# Designing a nanobody against a flagellar synthesis protein

The starting nanobody lay across a mostly helical flagellar synthesis protein from Oxalobacteraceae, gripping it with CDR2 and CDR3, with further contacts from CDR1 and the framework. All structures and binding outcomes here came from computed predictions, not measurements.

Target: MDSHEVLSLYESVADITRQMLDAARVGNWEQLAELESRCSTQVAMIKDGEPSAAMTGVVRERKVKIIRKILEDDRQIRDITEPWMARLTTIMNNASNDRNAAQTNPTS

Starting nanobody: EVQLVESGGGLVQAGGSLRLSCVASGITADVDAMAWYRQPPGNERDWVATIIPRYLNYADSVKGRFTVSRDNAKNTLYLQMNSLEPEDTATYYCWDLLTEIWGQGTLVTVSS

Co-folded model of the target and the binder:
């Protein structure tokens, strides 16, 4: 896989990750799950070559910027979703609570 | 300053298992965007696996045998290697995709 194909795949992952963040922000959990599946498919196609031999200068710098963007957006997605998951775990442990309606992540 | 230190290498029989660790220290906040590479004796480094937030990707030669995991609380990346073959003999390196820092490597030798 050449460096341009690798970069294109990272760009696709970054675009899908941004869409996941947008979905998380509005509480569209069905879309978020669908986007995660699409993102996983794109990541599975990434076959990085040897780092020092396969990428040089500008292409490497662009890859690093794209990955940083992915990490930043992923952290925001986790900040939205992790409190909801922790709340769900508490509800399941108490056994006496109905799950709140699955309308919005952390406010339910 | 970021440092990556691999450990867990050693001699193992074919069919055996090893778990490698990569501990990140310094100002690196996490191990979210990392890769494992290996350098067989007399050869160039080969890609083994990449971890990007919530996703894992493996080289075809190791799929189903190797598993990457992480412990963010310990800033540690793991490579669980099962069903080892003599062809897996190599020095294994972790690599930070953001800082482009390499670890020092840990030698894995798989005897036939």
């Amino acid at each position: 896989m050449d460096s341009h194909e690798v970069l294109s795949l990272y760009e696709s992952v970054a675009d899908i990750t941004r869409q996941m963040l947008d979905a998380a922000r509005v509480g569209n959990w069905e879309q978020l799950a669908e986007l995660e599946s699409r993102c996983s498919t794109q990541v599975a196609m990434i076959k990085d070559g040897e780092p020092s031999a396969a990428m040089t200068g500008v292409v490497r710098e662009r890859k690093v910027k794209i990955i940083r963007k992915i990490l930043e957006d992923d952290r925001q997605i986790r900040d939205i979703t992790e409190p909801w998951m922790a709340r769900l775990t508490t509800i399941m442990n108490n056994a006496s609570n109905d799950r709140n309606a699955a309308q919005t992540n952390p406010t339910s | 300053e970021v440092q990556l230190v691999e450990s867990g290498g050693g001699l193992v029989q074919a069919g055996g298992s090893l778990r490698l660790s990569c501990v990140a220290s310094g100002i690196t906040a996490d191990v979210d965007a990392m890769a494992w590479y290996r350098q067989p004796p007399g050869n160039e480094r080969d890609w083994v696996a990449t971890i990007i937030p919530r996703y894992l990707n493996y080289a075809d030669s190791v799929k189903g045998r190797f598993t990457v995991s992480r412990d963010n609380a310990k800033n540690t990346l793991y490579l669980q290697m099962n069903s080892l073959e003599p062809e897996d003999t190599a020095t294994y390196y972790c690599w930070d995709l953001l800082t482009e820092i390499w670890g020092q490597g840990t030698l894995v030798t798989v005897s036939s």

Numbering runs sequentially along each chain, without an antibody scheme. The nanobody's CDR2 met the target around Met20, Val43 and Asp74, while CDR3 reached target Arg60 and Ile67, and the framework faced the target loop around Lys47. Each variant was made from, and compared with, the best design so far. Changes always name binder residues.

1. Leu97Arg/Thr99Ser changed CDR3, where Leu97 touched target Ile67 and Thr99 had no lasting contact. The pair was predicted to boost binding and was kept. Arg97 added a hydrogen bond to target Tyr10 and a salt bridge to Glu50, while Ser99 made a backbone hydrogen bond with target Arg60. Reaching these polar partners probably helped.

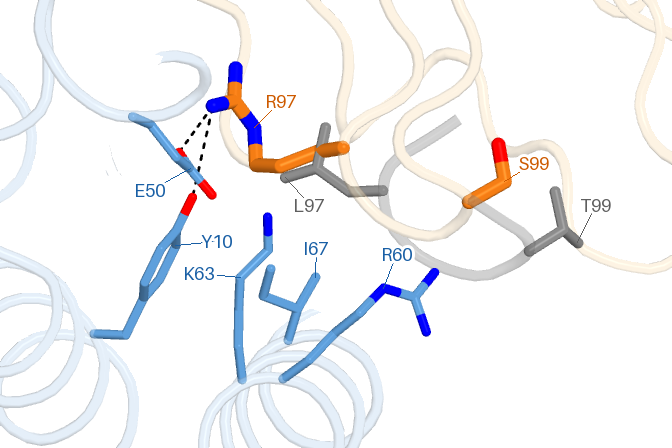
Leu97Arg/Thr99Ser, with old side chains in gray, new ones in orange, and target Tyr10, Glu50, Arg60, Lys63 and Ile67 in blue. Each close-up shows one of several predicted models, with close polar atoms joined by dashes; the text goes by what most predictions agree on, which may be fewer bonds.

2. Arg54Leu/Ser99Glu/Glu100Gln spanned CDR2 and CDR3. Arg54 had paired with target Asp74, Ser99 had bonded to Arg60, and Glu100 had paired with Arg60 and Lys63. The modelled interaction got weaker. Glu99 took over the bridge to target Arg60, but Leu54 and Gln100 had no charge to offer, so lost salt bridges were a plausible cause.

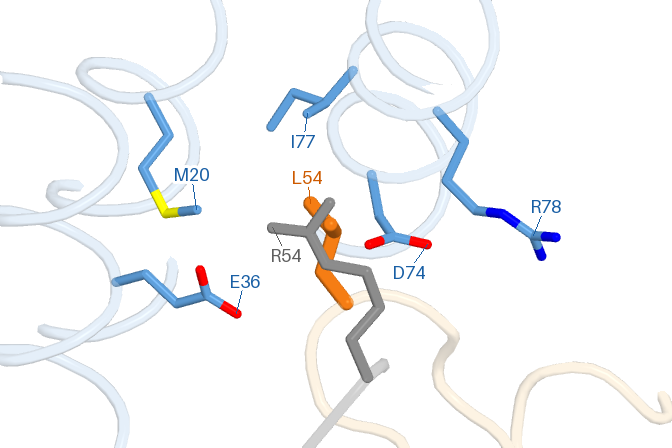
Arg54Leu beside target Met20, Glu36, Asp74, Ile77 and Arg78.

3. Ile52Leu reshaped a CDR2 side chain resting against target Tyr10, Val43 and Ile46. This change was expected to help and was carried forward. Leu52 kept the first two contacts, and binder Arg54 gained contact with target Glu36. Moving the side chain's branch point may have let the loop settle better.

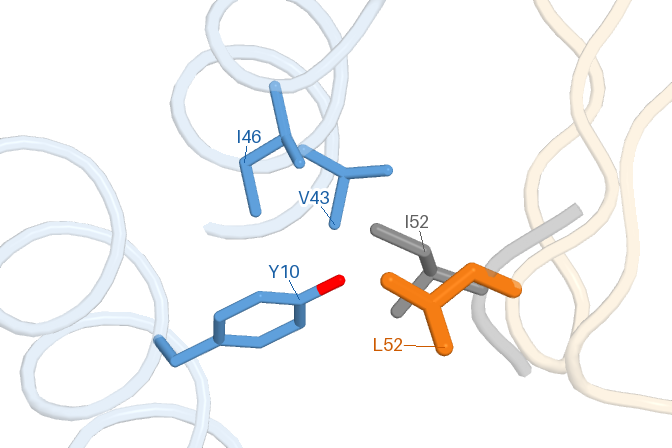
Ile52Leu near target Tyr10, Val43 and Ile46.

4. Arg54Trp replaced the arginine that touched target Met20 and formed salt bridges with Glu36 and Asp74. It came out far behind in the prediction. The pose shifted, and although Trp54 made broad contact and hydrogen-bonded to target Asp74, both bridges were gone. This acidic site apparently valued charge over bulk.

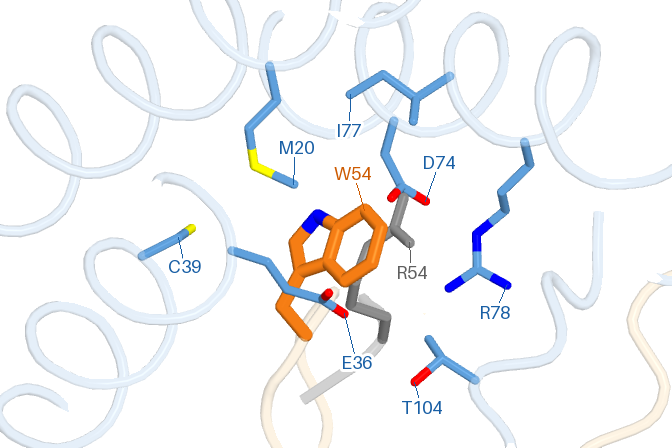
Arg54Trp among target Met20, Glu36, Cys39, Asp74 and Ile77.

5. Arg97Leu/Glu100Asp altered the CDR3 arginine bonded to target Tyr10 and Glu50, and the glutamate paired with Arg60 and Lys63. The combination was predicted to be very harmful. The nanobody shifted, with Leu97 touching only target Ile67 and Asp100 bridging only to Arg60. Losing the arginine's polar anchors was the likelier cause.

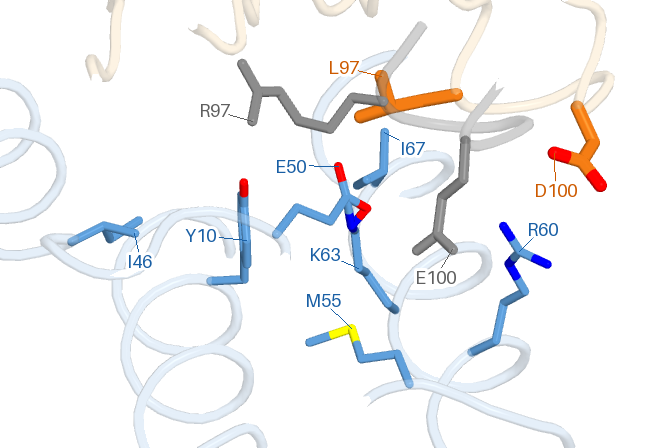
Arg97Leu/Glu100Asp with target Tyr10, Glu50, Arg60, Lys63 and Ile67.

6. Pro53Ala/Tyr55Phe trimmed CDR2, where Pro53 touched target Ile70, Leu71 and Asp74, and Tyr55 lay against Glu36, Cys39, Ser40 and Val43. The modelled interaction got stronger, and both changes stayed. Ala53 retained only target Asp74, while Phe55 added Met20, and framework Tyr37 bonded to the backbone of target Gly49. A ring without a hydroxyl may have suited this partly greasy patch, though neither change was tried alone.

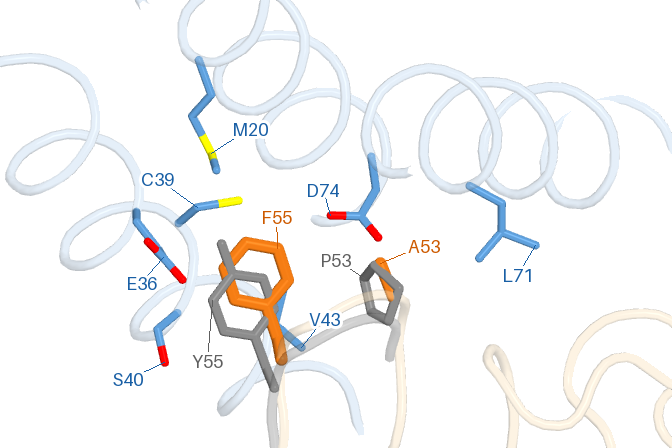
Pro53Ala/Tyr55Phe facing target Met20, Glu36, Cys39, Ser40, Val43, Leu71 and Asp74.

7. Leu52Val/Leu98Met swapped leucines in CDR2 and CDR3. Leu52 had touched target Tyr10, Val43 and Ile70, and Leu98 had lain along Val64, Ile67 and Arg68. The pair was predicted to be harmless but no gain, and was dropped. Val52 held only target Val43, while Met98 covered the same residues as leucine, suggesting some latitude in shape.

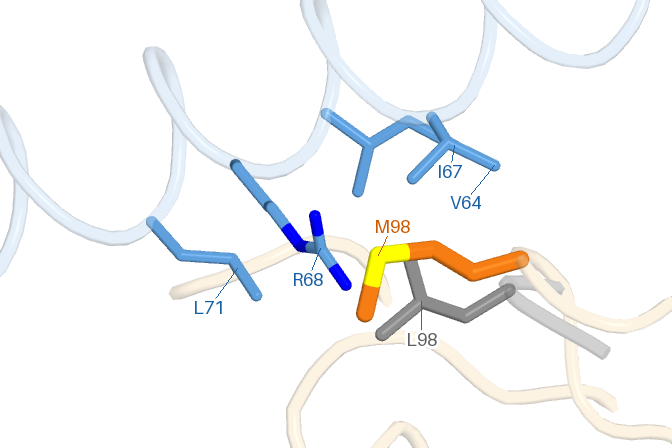
Leu98Met along target Val64, Ile67, Arg68 and Leu71.

8. Asp30Ser/Arg97Lys/Glu100Asp involved CDR1's Asp30, against target Leu71, along with Arg97, now bonded to target Tyr10 and Asp48, and Glu100, paired with Lys63. This variant came out ahead in the prediction and became the best design so far. Lys97 preserved the arginine's bonds, Ser30 only grazed target Leu71, and Asp100 rested against Arg60 without a salt bridge. The contacts did not explain the gain.

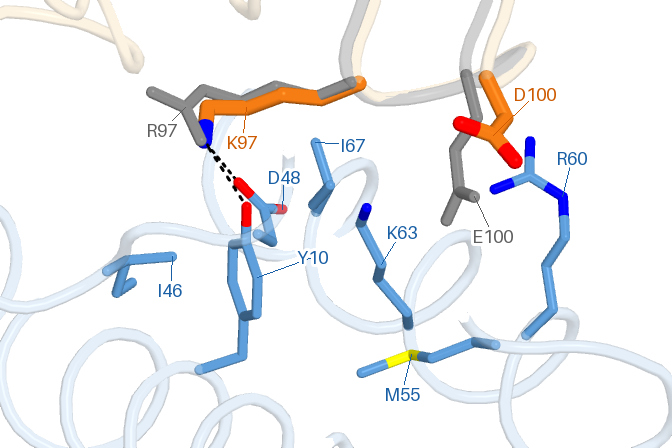
Arg97Lys/Glu100Asp near target Tyr10, Asp48, Arg60 and Lys63.

9. Asn57Ile/Lys97Met replaced a CDR2 asparagine touching target Val43 and Ala44, and the lysine bonded to Tyr10 and Asp48. Together they were expected to hurt. Ile57 kept the same neighbors, and Met97 still touched target Tyr10 but lost both side-chain bonds. That again pointed to a need for positive charge at 97.

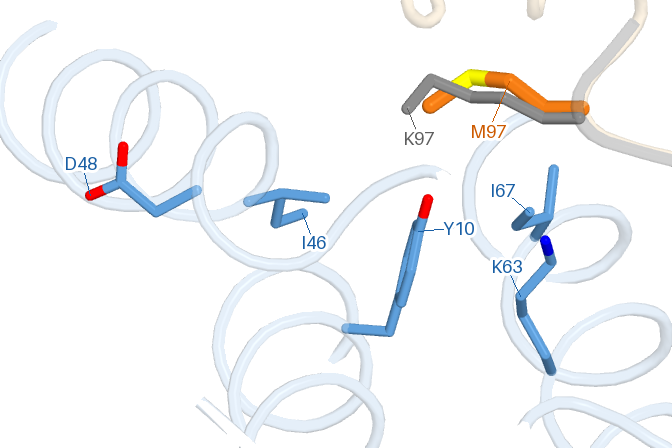
Lys97Met beside target Tyr10, Asp48, Lys63 and Ile67.

10. Asn57Leu/Asp100Phe put hydrophobic residues where Asn57 met target Val43 and Ala44 and Asp100 met Arg60. The prediction was for diminished binding. Leu57 found no new partner, Phe100 added target Val64, and binder Tyr37 lost its bond to target Gly49. That bond had also vanished harmlessly in variant 7, so the cause remained unclear.

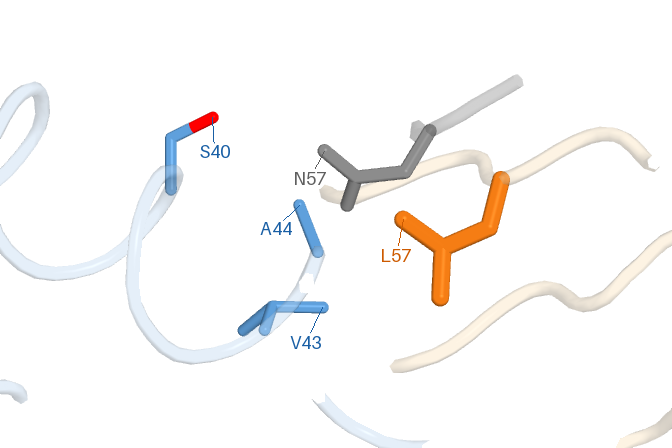
Asn57Leu next to target Ser40, Val43 and Ala44.

11. Thr28Ser/Ser30Thr exchanged small CDR1 residues that just brushed target Arg68 and Leu71, respectively. The modelled interaction was essentially unchanged, and the pair was not kept. Neither new residue held a lasting contact, as might be expected at the rim of an interface.

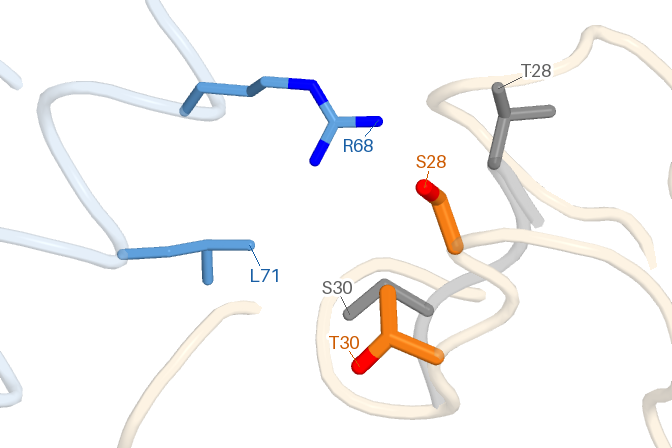
Thr28Ser/Ser30Thr near target Arg68 and Leu71.

12. Asp32Lys/Leu98Phe reversed the charge of a CDR1 residue skimming target Leu71 and enlarged the leucine on Val64, Ile67 and Arg68. The changes were predicted to diminish binding sharply. The nanobody took a different pose, with Lys32 bonding to target Ser37 and Phe98 against target Trp29, Glu30, Ala33 and Ile91. Either change could have unsettled the original fit.

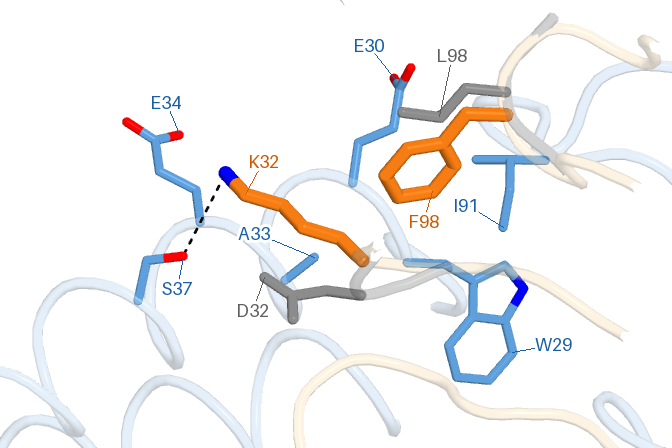
Asp32Lys/Leu98Phe, with the old binder laid onto the new pose, by target Trp29, Glu30, Ala33, Ser37 and Ile91.

13. Asn57Ser/Asp100Gln made polar substitutions at the residues touching target Val43 and Ala44, and target Arg60, respectively. The variant came out level in the prediction and was set aside. Ser57 kept only target Ala44, while Gln100 hydrogen-bonded to Lys63 and the Met55 backbone. Position 100 seemed able to do without a negative charge.

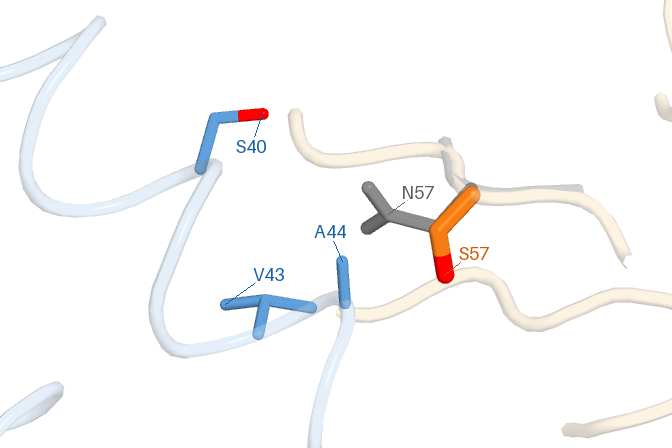
Asn57Ser beside target Ser40, Val43 and Ala44.

14. Thr28Ile/Leu98Phe enlarged the threonine at the edge of target Arg68 and the leucine along Val64, Ile67 and Arg68. The result was predicted to be harmful. Ile28 made no persistent contact, while Phe98 kept the leucine's partners and added target Leu71. The contacts gave no clear reason, although both variants carrying Phe98 had now fallen behind.

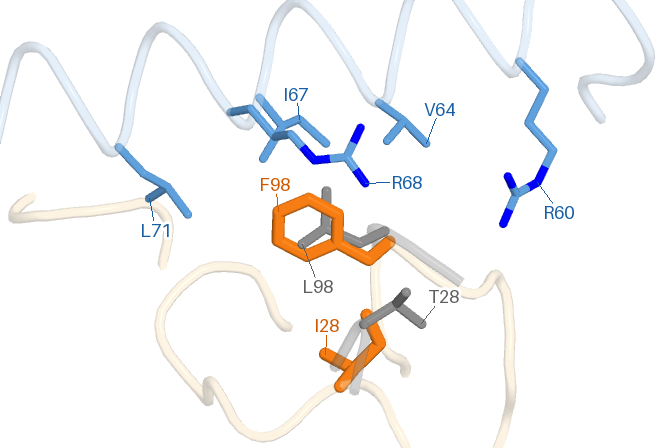
Thr28Ile/Leu98Phe with target Arg60, Val64, Ile67, Arg68 and Leu71.

15. Ala33Leu/Arg54Lys changed a CDR1 alanine lightly touching target Ile67 and Leu71, and the arginine spanning Met20, Glu36, Asp74 and Ile77. The modelled interaction got much weaker. Leu33 met target Ile67, Lys54 held only Glu36, and binder Lys97 lost its bond to target Tyr10. Lysine probably could not link both acids as arginine's broad tip did, though the added bulk at 33 may share the blame.

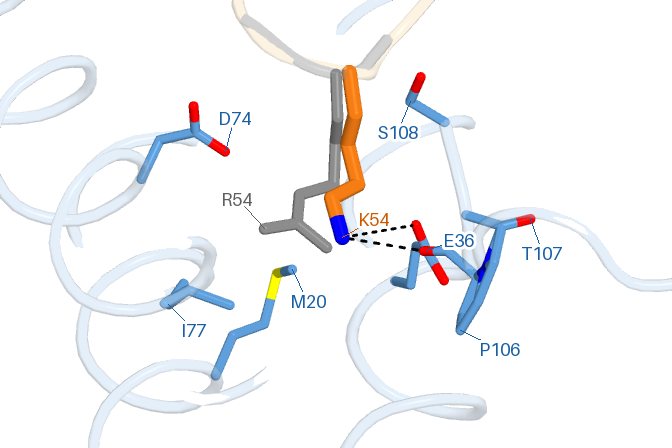
Arg54Lys facing target Met20, Glu36, Asp74 and Ile77.

16. Phe55Thr/Ser99Met replaced the ring covering target Met20, Glu36, Cys39, Ser40 and Val43, and the serine with a backbone bond to Arg60. This variant came out behind in the prediction. Met99 kept that bond, but Thr55 reached only target Ser40 and Val43, probably leaving too much of the patch uncovered.

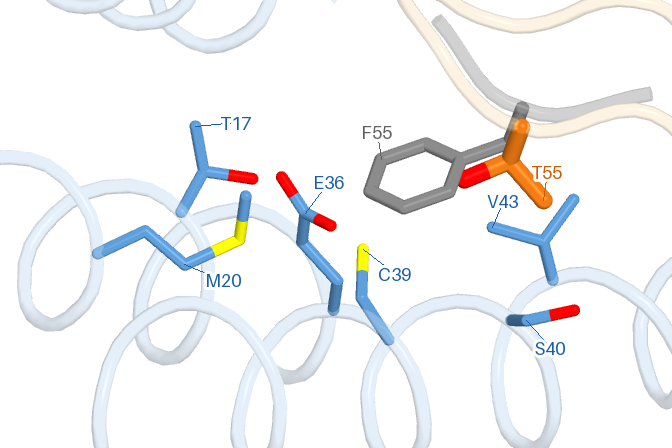
Phe55Thr against target Met20, Glu36, Cys39, Ser40 and Val43.

17. Leu98Asp put an acid in place of the leucine that lay along target Val64, Ile67 and Arg68 and made a backbone bond to Arg60. It was expected neither to help nor to hurt, and was not adopted. Asp98 traded those contacts for a salt bridge with target Arg68, which apparently made up the difference.

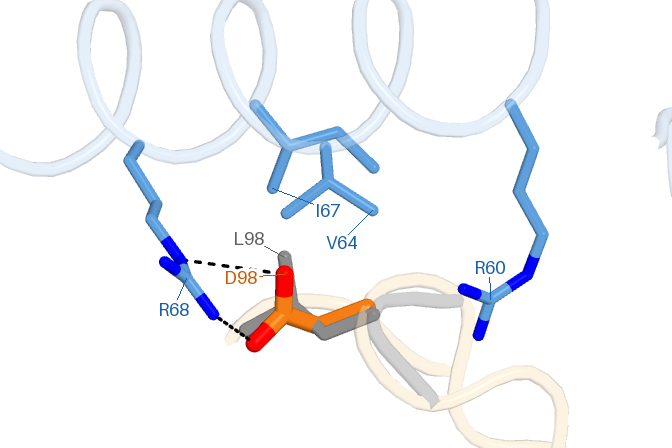
Leu98Asp near target Arg60, Val64, Ile67 and Arg68.

The overall best was variant 8, which carried Asp30Ser/Ile52Leu/Pro53Ala/Tyr55Phe/Leu97Lys/Thr99Ser/Glu100Asp. It came out far ahead of the start in the prediction, with a confidently modelled interface.

Final nanobody: EVQLVESGGGLVQAGGSLRLSCVASGITASVDAMAWYRQPPGNERDWVATILARFLNYADSVKGRFTVSRDNAKNTLYLQMNSLEPEDTATYYCWDKLSDIWGQGTLVTVSS

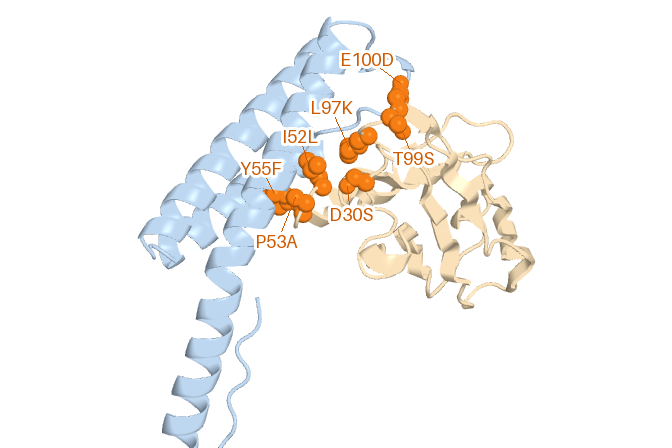
The final complex, with the target in pale blue, the binder in pale orange and side chains that differ from the start as orange spheres.

Against this target, the predictions favored two positively charged anchors on the binder: arginine at 54, linking target Glu36 and Asp74, and lysine or arginine at 97, reaching target Tyr10 and the acidic loop around Asp48. They also favored phenylalanine at 55 over target Met20, Cys39 and Val43, in company with alanine at 53, and leucine over isoleucine at 52. Binder Leu98 and Ser99 held the helix bearing target Arg60, while framework Tyr37, Trp47 and Trp95 lay along the target's loop.

There was predicted latitude for small polar residues at binder positions 28 and 30, polar ones at 57 and 100, and methionine or aspartate at 98. The predictions argued against replacing Arg54, even with lysine, removing the charge at 97, or shrinking the ring at 55. Phenylalanine at 98 or 100, branched hydrophobic residues at 57, Lys32 and Leu33 also looked best avoided, though each was tried only alongside another change.